The target is Dinitrogenase iron-molybdenum cofactor, from Peptostreptococcaceae.

Target sequence: MKICFPVKEDKGLDSVLYGHFGTAPIFIVCDTETGEFEAVENGHLDPATGKHPEGQCNPVKALNGAVVDVAVVAGIGKGAMMKLGEAGISVYQGNSLLNVKGNLDMIKEGKLILFDINKTCLHHH

Starting binder sequence: QQQQITEEQAERLLEQMKEMERVAEEEGEEVYPDFELIEAVIESGVPEEIRKELERAYRRLLRRRRQSQ

Structure prediction before any mutation:
Amino acid sequence: MKICFPVKEDKGLDSVLYGHFGTAPIFIVCDTETGEFEAVENGHLDPATGKHPEGQCNPVKALNGAVVDVAVVAGIGKGAMMKLGEAGISVYQGNSLLNVKGNLDMIKEGKLILFDINKTCLHHH
Amino acid sequence: QQQQITEEQAERLLEQMKEMERVAEEEGEEVYPDFELIEAVIESGVPEEIRKELERAYRRLLRRRRQSQ
Repeated sequence: MKICFPVKEDKGLDSVLYGHFGTAPIFIVCDTETGEFEAVENGHLDPATGKHPEGQCNPVKALNGAVVDVAVVAGIGKGAMMKLGEAGISVYQGNSLLNVKGNLDMIKEGKLILFDINKTCLHHH
Repeated sequence: QQQQITEEQAERLLEQMKEMERVAEEEGEEVYPDFELIEAVIESGVPEEIRKELERAYRRLLRRRRQSQ
């Protein structure tokens, strides 16, 4: 199983999650069967601005040819999540307090939940 | 039992929230954070300056979510 993590800097498994999938400069892709991981540069960013084209969120193109089964994200837009789902990629809610290694351990242990855009935890204050 | 949360972890979360807000404003795309995690960090006893920034960012993100419904 190949799992991708959007990150701001390549620090391998020590990388910290980036707040948005489509504009993440780098993805860490982990193979749970081999234990190997690699960094993949976002294939859908303007290197001068660090942004993707306005109105053209393409998360599959951002993966830059990497084939993954799962994405673990701190945050994601509705359009990007739908496009990942159409490509057969399951999206999980990442734990922003943990690095890539911590999130990898959690998903391998079944401790992360699928991202649900139709349900937010809205607490009464 | 609250999770113990470091100042560094809280600052990382705040940075992620600012990234989400920037994308929402610049791209017009709604970005969905983990609101439960954000609330837990706010209540965890982090330094007041960071907590206030987290609270302001949390309220802005929550307002965007409600307006989109």

All structures and binding outcomes described here are computational predictions, and none has been measured.

## Design 1

What happens when the starting binder takes Val23 to Ile, Tyr32 to Thr and Phe35 to Leu?

Result: Predicted affinity decreases. In the first helix, Ile23 adds the target's Thr23 to an existing contact with His20. In the following loop, however, Thr32 loses tyrosine's packing against target Lys78 and Ile117, and its backbone no longer pairs with that of Ile76, although a hydrogen bond remains. That weakened anchor may explain the setback. Position 35, in the second helix, makes no lasting contact either way.

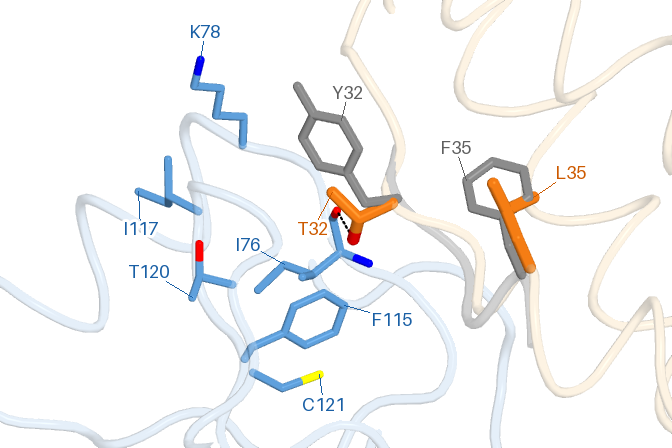
Tyr32 to Thr and Phe35 to Leu near target Ile76, Lys78 and Phe115, with old side chains gray, new ones orange and target residues blue. Dashes in these pictures mark polar contacts in a single prediction; the text goes by what most predictions agree on, which may be fewer bonds.

## Design 2

How does the starting binder respond to Gln9 to Val, Phe35 to Leu and Tyr58 to Ser?

Result: It comes out behind in the prediction, with no reliable placement on the target. Of these residues, only Gln9 in the first helix had a steady contact, packing against target Leu97 and hydrogen bonding to its backbone. Valine's side chain cannot make that bond, which is one possible cause.

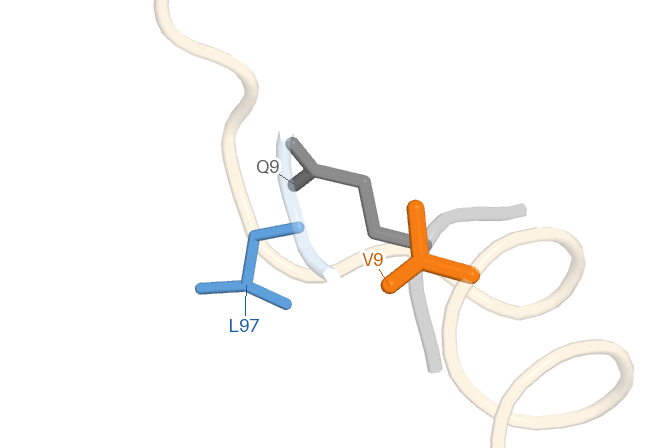
Gln9 to Val beside target Leu97.

## Design 3

What about Val23 to Met, Glu26 to Arg, Glu27 to Val and Glu29 to Gln, around the end of the first helix?

Result: The combination is predicted to be severely damaging, and the binding arrangement becomes uncertain. The original residues met the target's His20, Lys51, His52 and Gly77, respectively. Arginine cannot replace Glu26's salt bridge and might repel Lys51, although any of the substitutions could contribute.

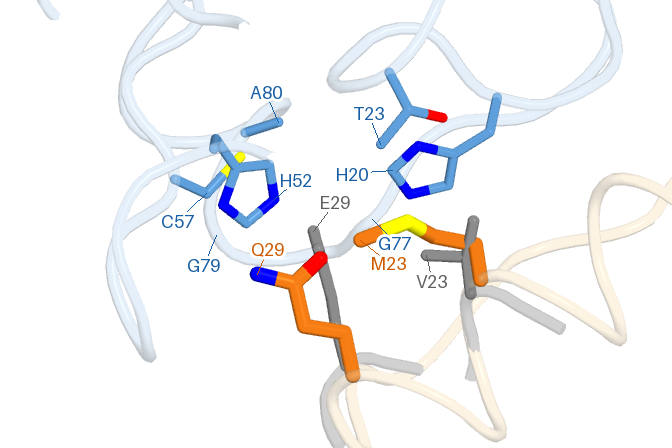
Glu29 to Gln and Val23 to Met near target His20, Thr23 and Gly77.

## Design 4

What follows from Glu19 to Lys, with Leu62 to Met and Arg65 to Lys in the third helix?

Result: These are predicted to destabilize the complex, leaving no dependable model of it. Glu19 lay against target Tyr18 and hydrogen bonded to the Gly19 backbone, while Arg65 bonded to the target's Ile117 backbone. Lysine may reproduce these interactions poorly. Leu62 had no steady contact.

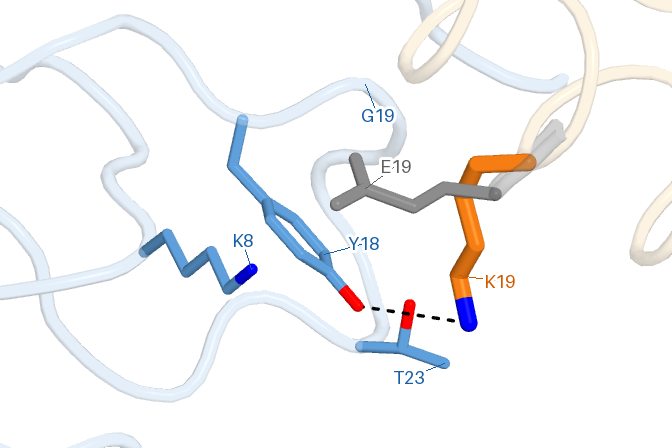
Glu19 to Lys near target Lys8, Tyr18 and Gly19.

## Design 5

What is the effect of Leu13 to Arg and Val31 to Ile?

Result: Predicted affinity decreases sharply, and the binder cannot be positioned with confidence. Leu13 only grazed target Ser96, so a charge here might instead disturb the binder's own fold. Loop residue Val31 nestled against target His20, Gly75 and Ile76, where isoleucine may be too large. The starting binder remains the best design so far.

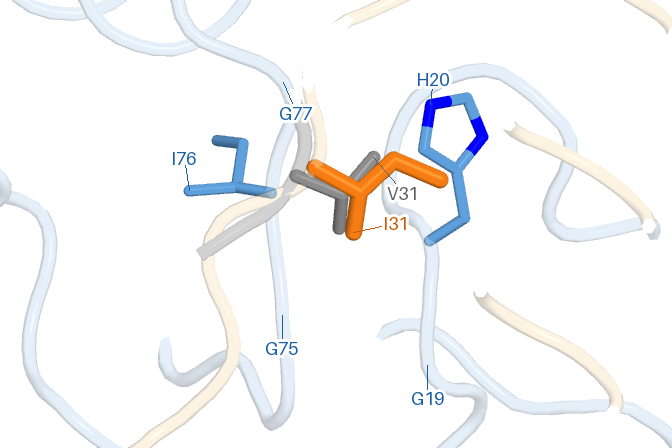
Val31 to Ile beside target His20, Gly75 and Ile76.

## Design 6

How do Tyr32 to Val and Glu36 to Gly compare?

Result: They are predicted to be tolerated, without a gain. Val32 gives up target Lys78 but retains the backbone pairing with Ile76 and the packing against Phe115 and Ile117, suggesting that a ring is unnecessary. Neither residue at binder position 36 engages the target steadily.

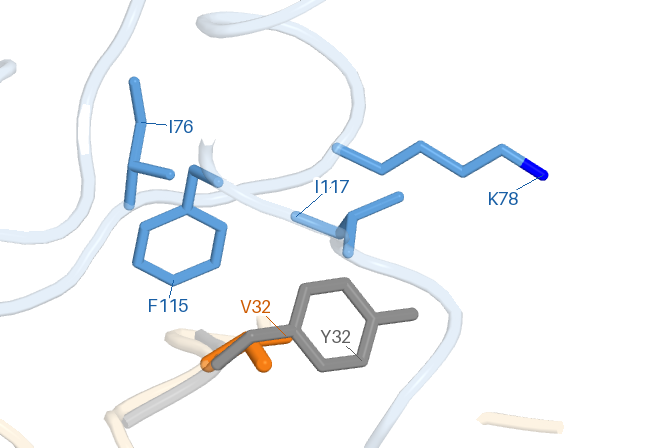
Tyr32 to Val near target Ile76, Lys78, Phe115 and Ile117.

## Design 7

What do Tyr32 to Phe and Phe35 to Tyr do?

Result: Predicted affinity is essentially unchanged. Phe32 preserves tyrosine's contacts, so the hydroxyl appears dispensable, and Tyr35 makes no lasting contact. The starting binder stays in place.

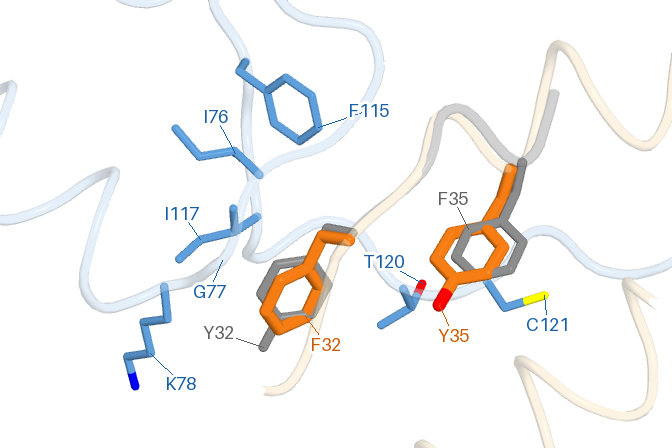
Tyr32 to Phe and Phe35 to Tyr near target Ile76, Phe115 and Ile117.

## Design 8

What happens with Arg12 to Gln and Val23 to Gly, both in the first helix?

Result: This design comes out ahead in the prediction and becomes the best design so far. Gln12 keeps arginine's packing against target Val16 and adds a hydrogen bond to the Ser96 backbone. Gly23 only brushes target His20 and Thr23. Elsewhere, binder Gln16 gains a bond to the Ser96 backbone, and binder Glu30 pairs its backbone with that of target Lys78. Removing the valine side chain may let the binder settle closer, but the substitutions' effects cannot be separated.

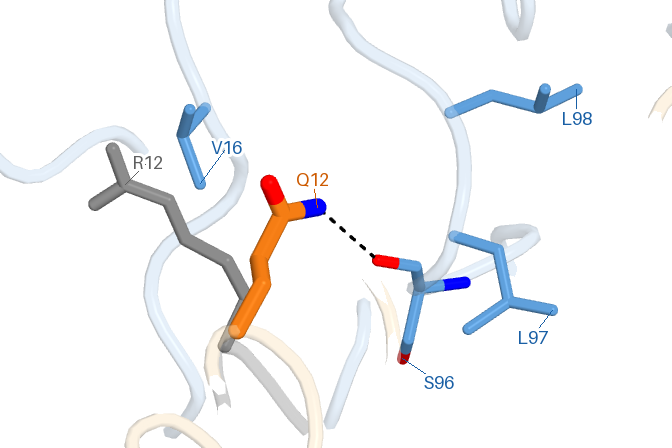
Arg12 to Gln beside target Val16 and Ser96.

## Design 9

Building on design 8, what comes of Ile5 to Val, Gln9 to Phe and Glu29 to Tyr?

Result: They are predicted to destabilize the complex greatly, and no trustworthy arrangement emerges. Ile5 and Gln9 both rested against target Leu97, and Gln9 and Glu29 hydrogen bonded to the target backbone at Leu97 and Gly79. Bulky rings may be poor replacements for these flexible polar groups.

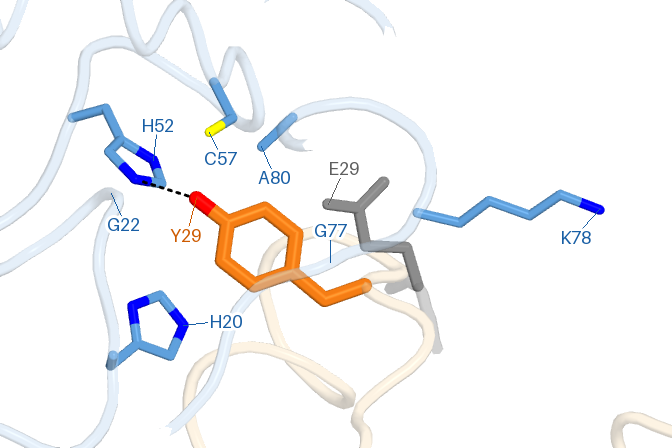
Glu29 to Tyr near target His20, Gly77 and Lys78.

## Design 10

How does design 8 fare with Glu19 to Gln, Tyr32 to Leu, Pro33 to Leu and Phe35 to Tyr?

Result: Predicted affinity increases, making this the best design so far. Gln19 keeps glutamate's contacts without its charge. Leu32 holds the target's Ile76 backbone and packs against Lys78, Met81 and Phe115, though no longer Ile117. Leu33 lightly touches target Ala74 and Phe115 where proline skimmed Gln93, and Tyr35 remains unengaged. Binder Glu27 and Val31 gain packing against target Cys57 and Gly75, respectively, so the loop may sit better as a whole.

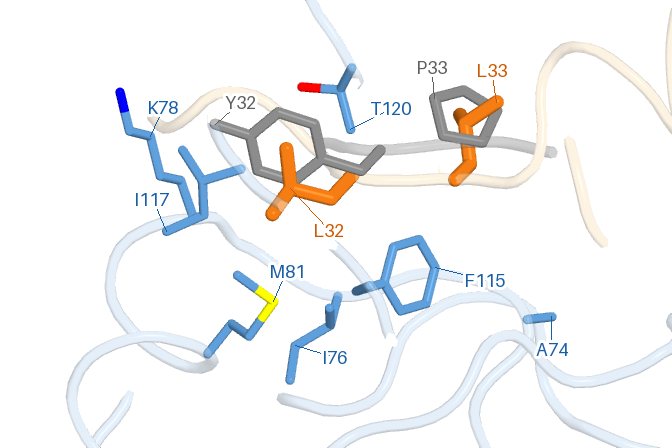
Tyr32 to Leu and Pro33 to Leu near target Ala74, Met81 and Phe115.

## Design 11

What changes when design 10 takes Met20 to Gln, Tyr35 to Thr and Tyr58 to Leu?

Result: The prediction is about level, so design 10 stands. Methionine packed against target Gly19 and Ala74; glutamine hydrogen bonds to their backbones while losing the Ala74 packing, perhaps an even trade. Binder positions 35 and 58 still lack steady contacts.

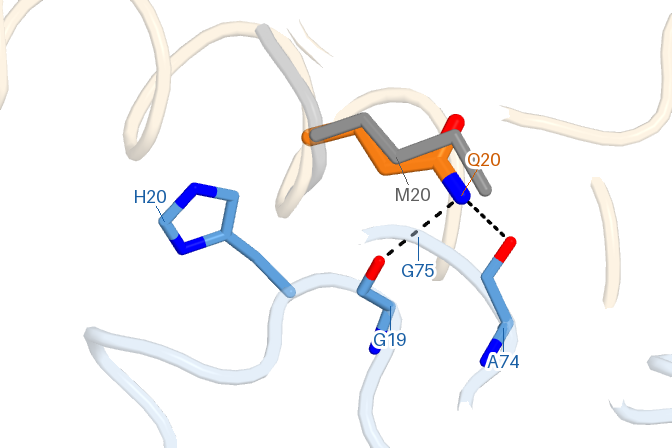
Met20 to Gln beside target Gly19 and Ala74.

## Design 12

And with Leu32 to Glu and Tyr35 to Leu?

Result: Both together are predicted to be tolerated, with no advantage. Glu32 keeps leucine's backbone pairing and packing partners, suggesting that its carbon stem can serve despite the charged tip. Leu35 has no steady partner, and binder Asp34 loses its packing against target Gln93.

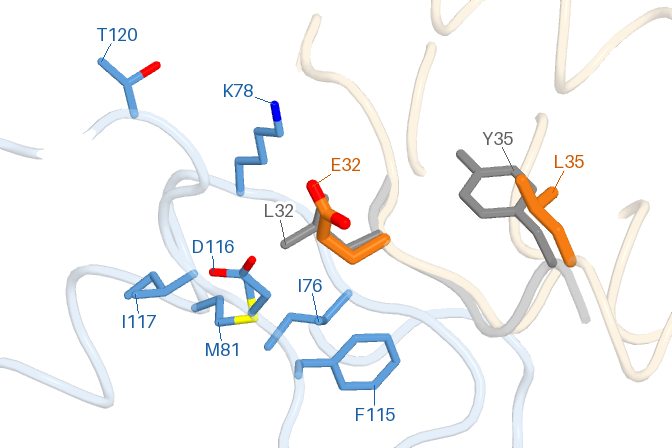
Leu32 to Glu and Tyr35 to Leu near target Lys78, Met81 and Phe115.

## Design 13

What do Glu36 to Arg, Ala40 to Arg and Glu43 to Ala do in the second helix of design 10?

Result: They are predicted to be advantageous, and this becomes the best design so far. None of these positions touches the target steadily before or after, so contacts do not explain the gain. A more positive charge or a steadier helix might contribute.

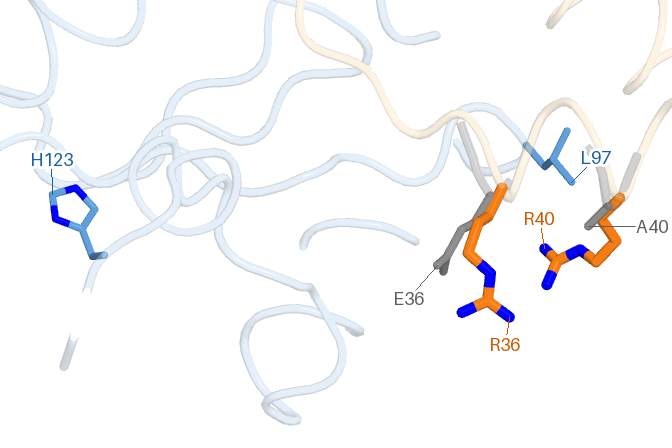
Glu36 to Arg and Ala40 to Arg, with target Leu97 and His123.

## Design 14

How does design 13 respond to Met20 to Ser, Glu27 to Met and Glu30 to Ile?

Result: It comes out far behind in the prediction. Ser20 bonds to the target's Gly19 backbone but loses methionine's packing. Met27 still lies against target His20 and His52, yet lacks glutamate's hydrogen bonds to them. Ile30 preserves the backbone pairing with target Lys78. Lost packing and unpartnered histidines are plausible causes.

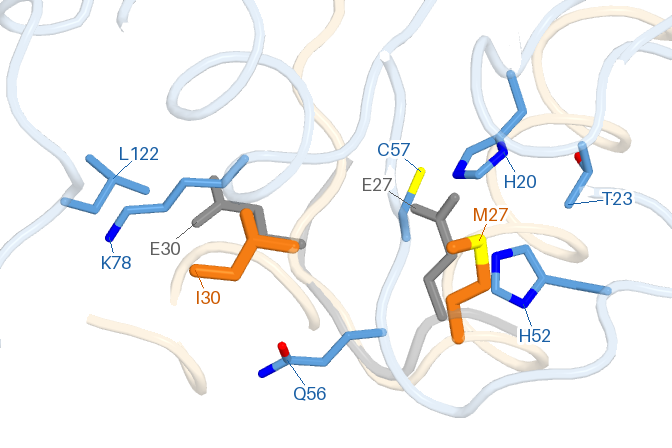
Glu27 to Met and Glu30 to Ile near target His20, His52 and Lys78.

## Design 15

What about Gly23 to Ala and Glu27 to Tyr in design 13?

Result: Predicted affinity decreases. Ala23 packs against target His20, which glycine only brushed. Tyr27 bonds to the target's His52 backbone but gives up glutamate's contacts with His20 and Cys57. Binder Glu26 gains a salt bridge to target Lys51, while Glu29 and Val31 lose hold of target Gly79 and Gly75. The added bulk may shift the loop.

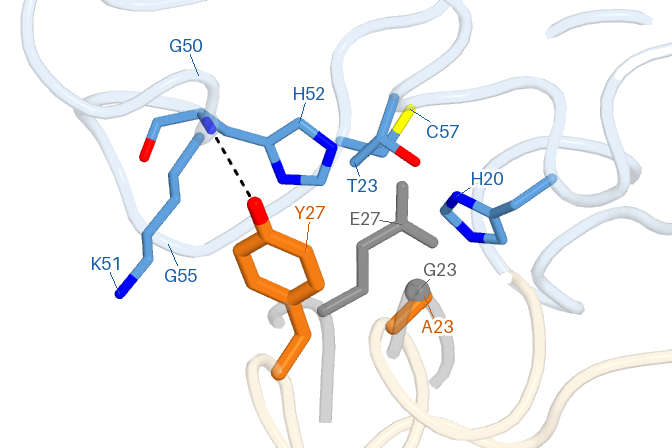
Glu27 to Tyr and Gly23 to Ala near target His20, Thr23 and His52.

## Design 16

What follows if design 13 takes Leu32 to Trp, Asp34 to Asn and Leu37 to Val?

Result: The set is predicted to be highly damaging. Trp32 extends its reach to target Ile117 and Thr120, and Asn34 adds a bond to the target's Gly94 backbone. Val37 keeps target Leu97 but trades Ser96 for Asn95. The contacts do not readily explain so large a loss, though valine suits a helix less well than leucine.

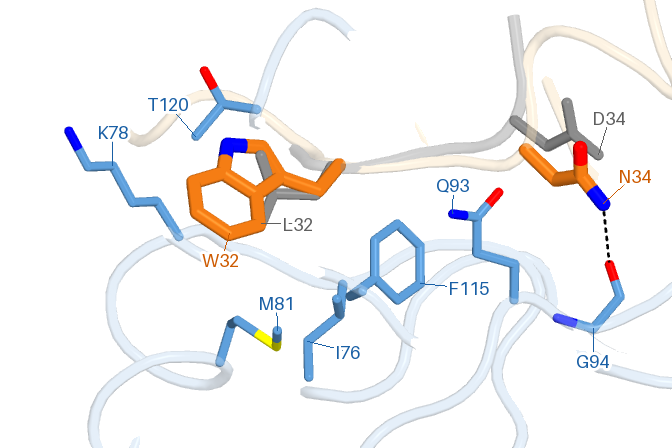
Leu32 to Trp and Asp34 to Asn near target Met81, Gln93 and Phe115.

## Design 17

How do Glu26 to Asp, Glu27 to Val and Leu32 to Tyr affect design 13?

Result: They are predicted to destabilize the complex markedly. Asp26 and Val27 lose all steady contact with the target, including the glutamates' hydrogen bonds to His20 and His52. Tyr32 keeps leucine's contacts and adds packing against target Ile76 and Ile117. Since earlier designs accommodated tyrosine here, the shortened side chains at 26 and 27 are the likelier cause.

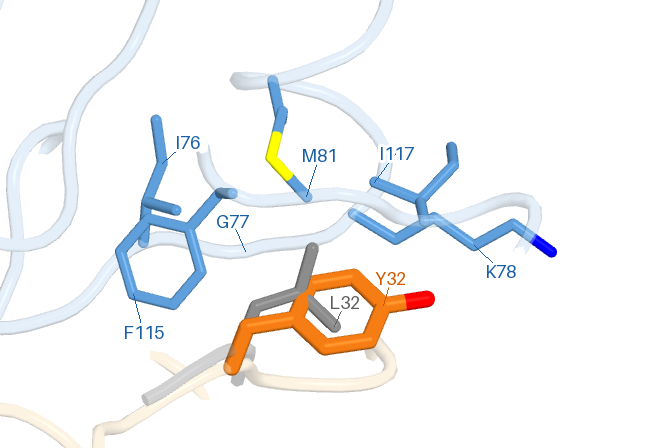
Leu32 to Tyr near target Ile76, Lys78, Phe115 and Ile117.

## What the target wants

Design 13 is the overall best and comes out far ahead of the starting binder in the prediction. It carries the substitutions of designs 8, 10 and 13.

Final binder sequence: QQQQITEEQAEQLLEQMKQMERGAEEEGEEVLLDYRLIERVIASGVPEEIRKELERAYRRLLRRRRQSQ

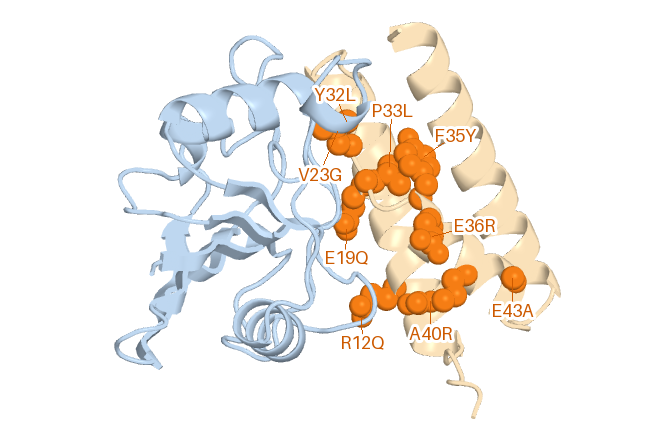
The final complex, with the target pale blue, the binder pale orange and side chains that differ from the start as orange spheres.

The predictions favor polar side chains that reach the target's exposed backbone: binder Gln9, Gln12, Gln16 and Gln19 bond to target Leu97, Ser96, Leu17 and Gly19, respectively. Nonpolar Ile5, Leu37 and Val41 gather around target Leu97, and binder Glu15 forms a salt bridge with target Lys8. Position 20 accepts methionine or glutamine.

Near target His20 and His52, the predictions favor glycine at binder position 23 and glutamates at 26 and 27. Every design replacing Glu27 falls behind, though always alongside other substitutions. In the binder's loop, Val31 fits against the target, and positions 30 and 32 pair their backbones with target Lys78 and Ile76. Position 32 accepts varied side chains when that pairing and the packing against target Phe115 survive. Arg36, Arg40 and Ala43 are favored as a group, without steady target contacts.

The predictions argue against removing the hydrogen bonds at binder positions 9 and 27, reversing the charge at 19 or 26, or enlarging 23 or 31, although these changes were only tried in combination with others.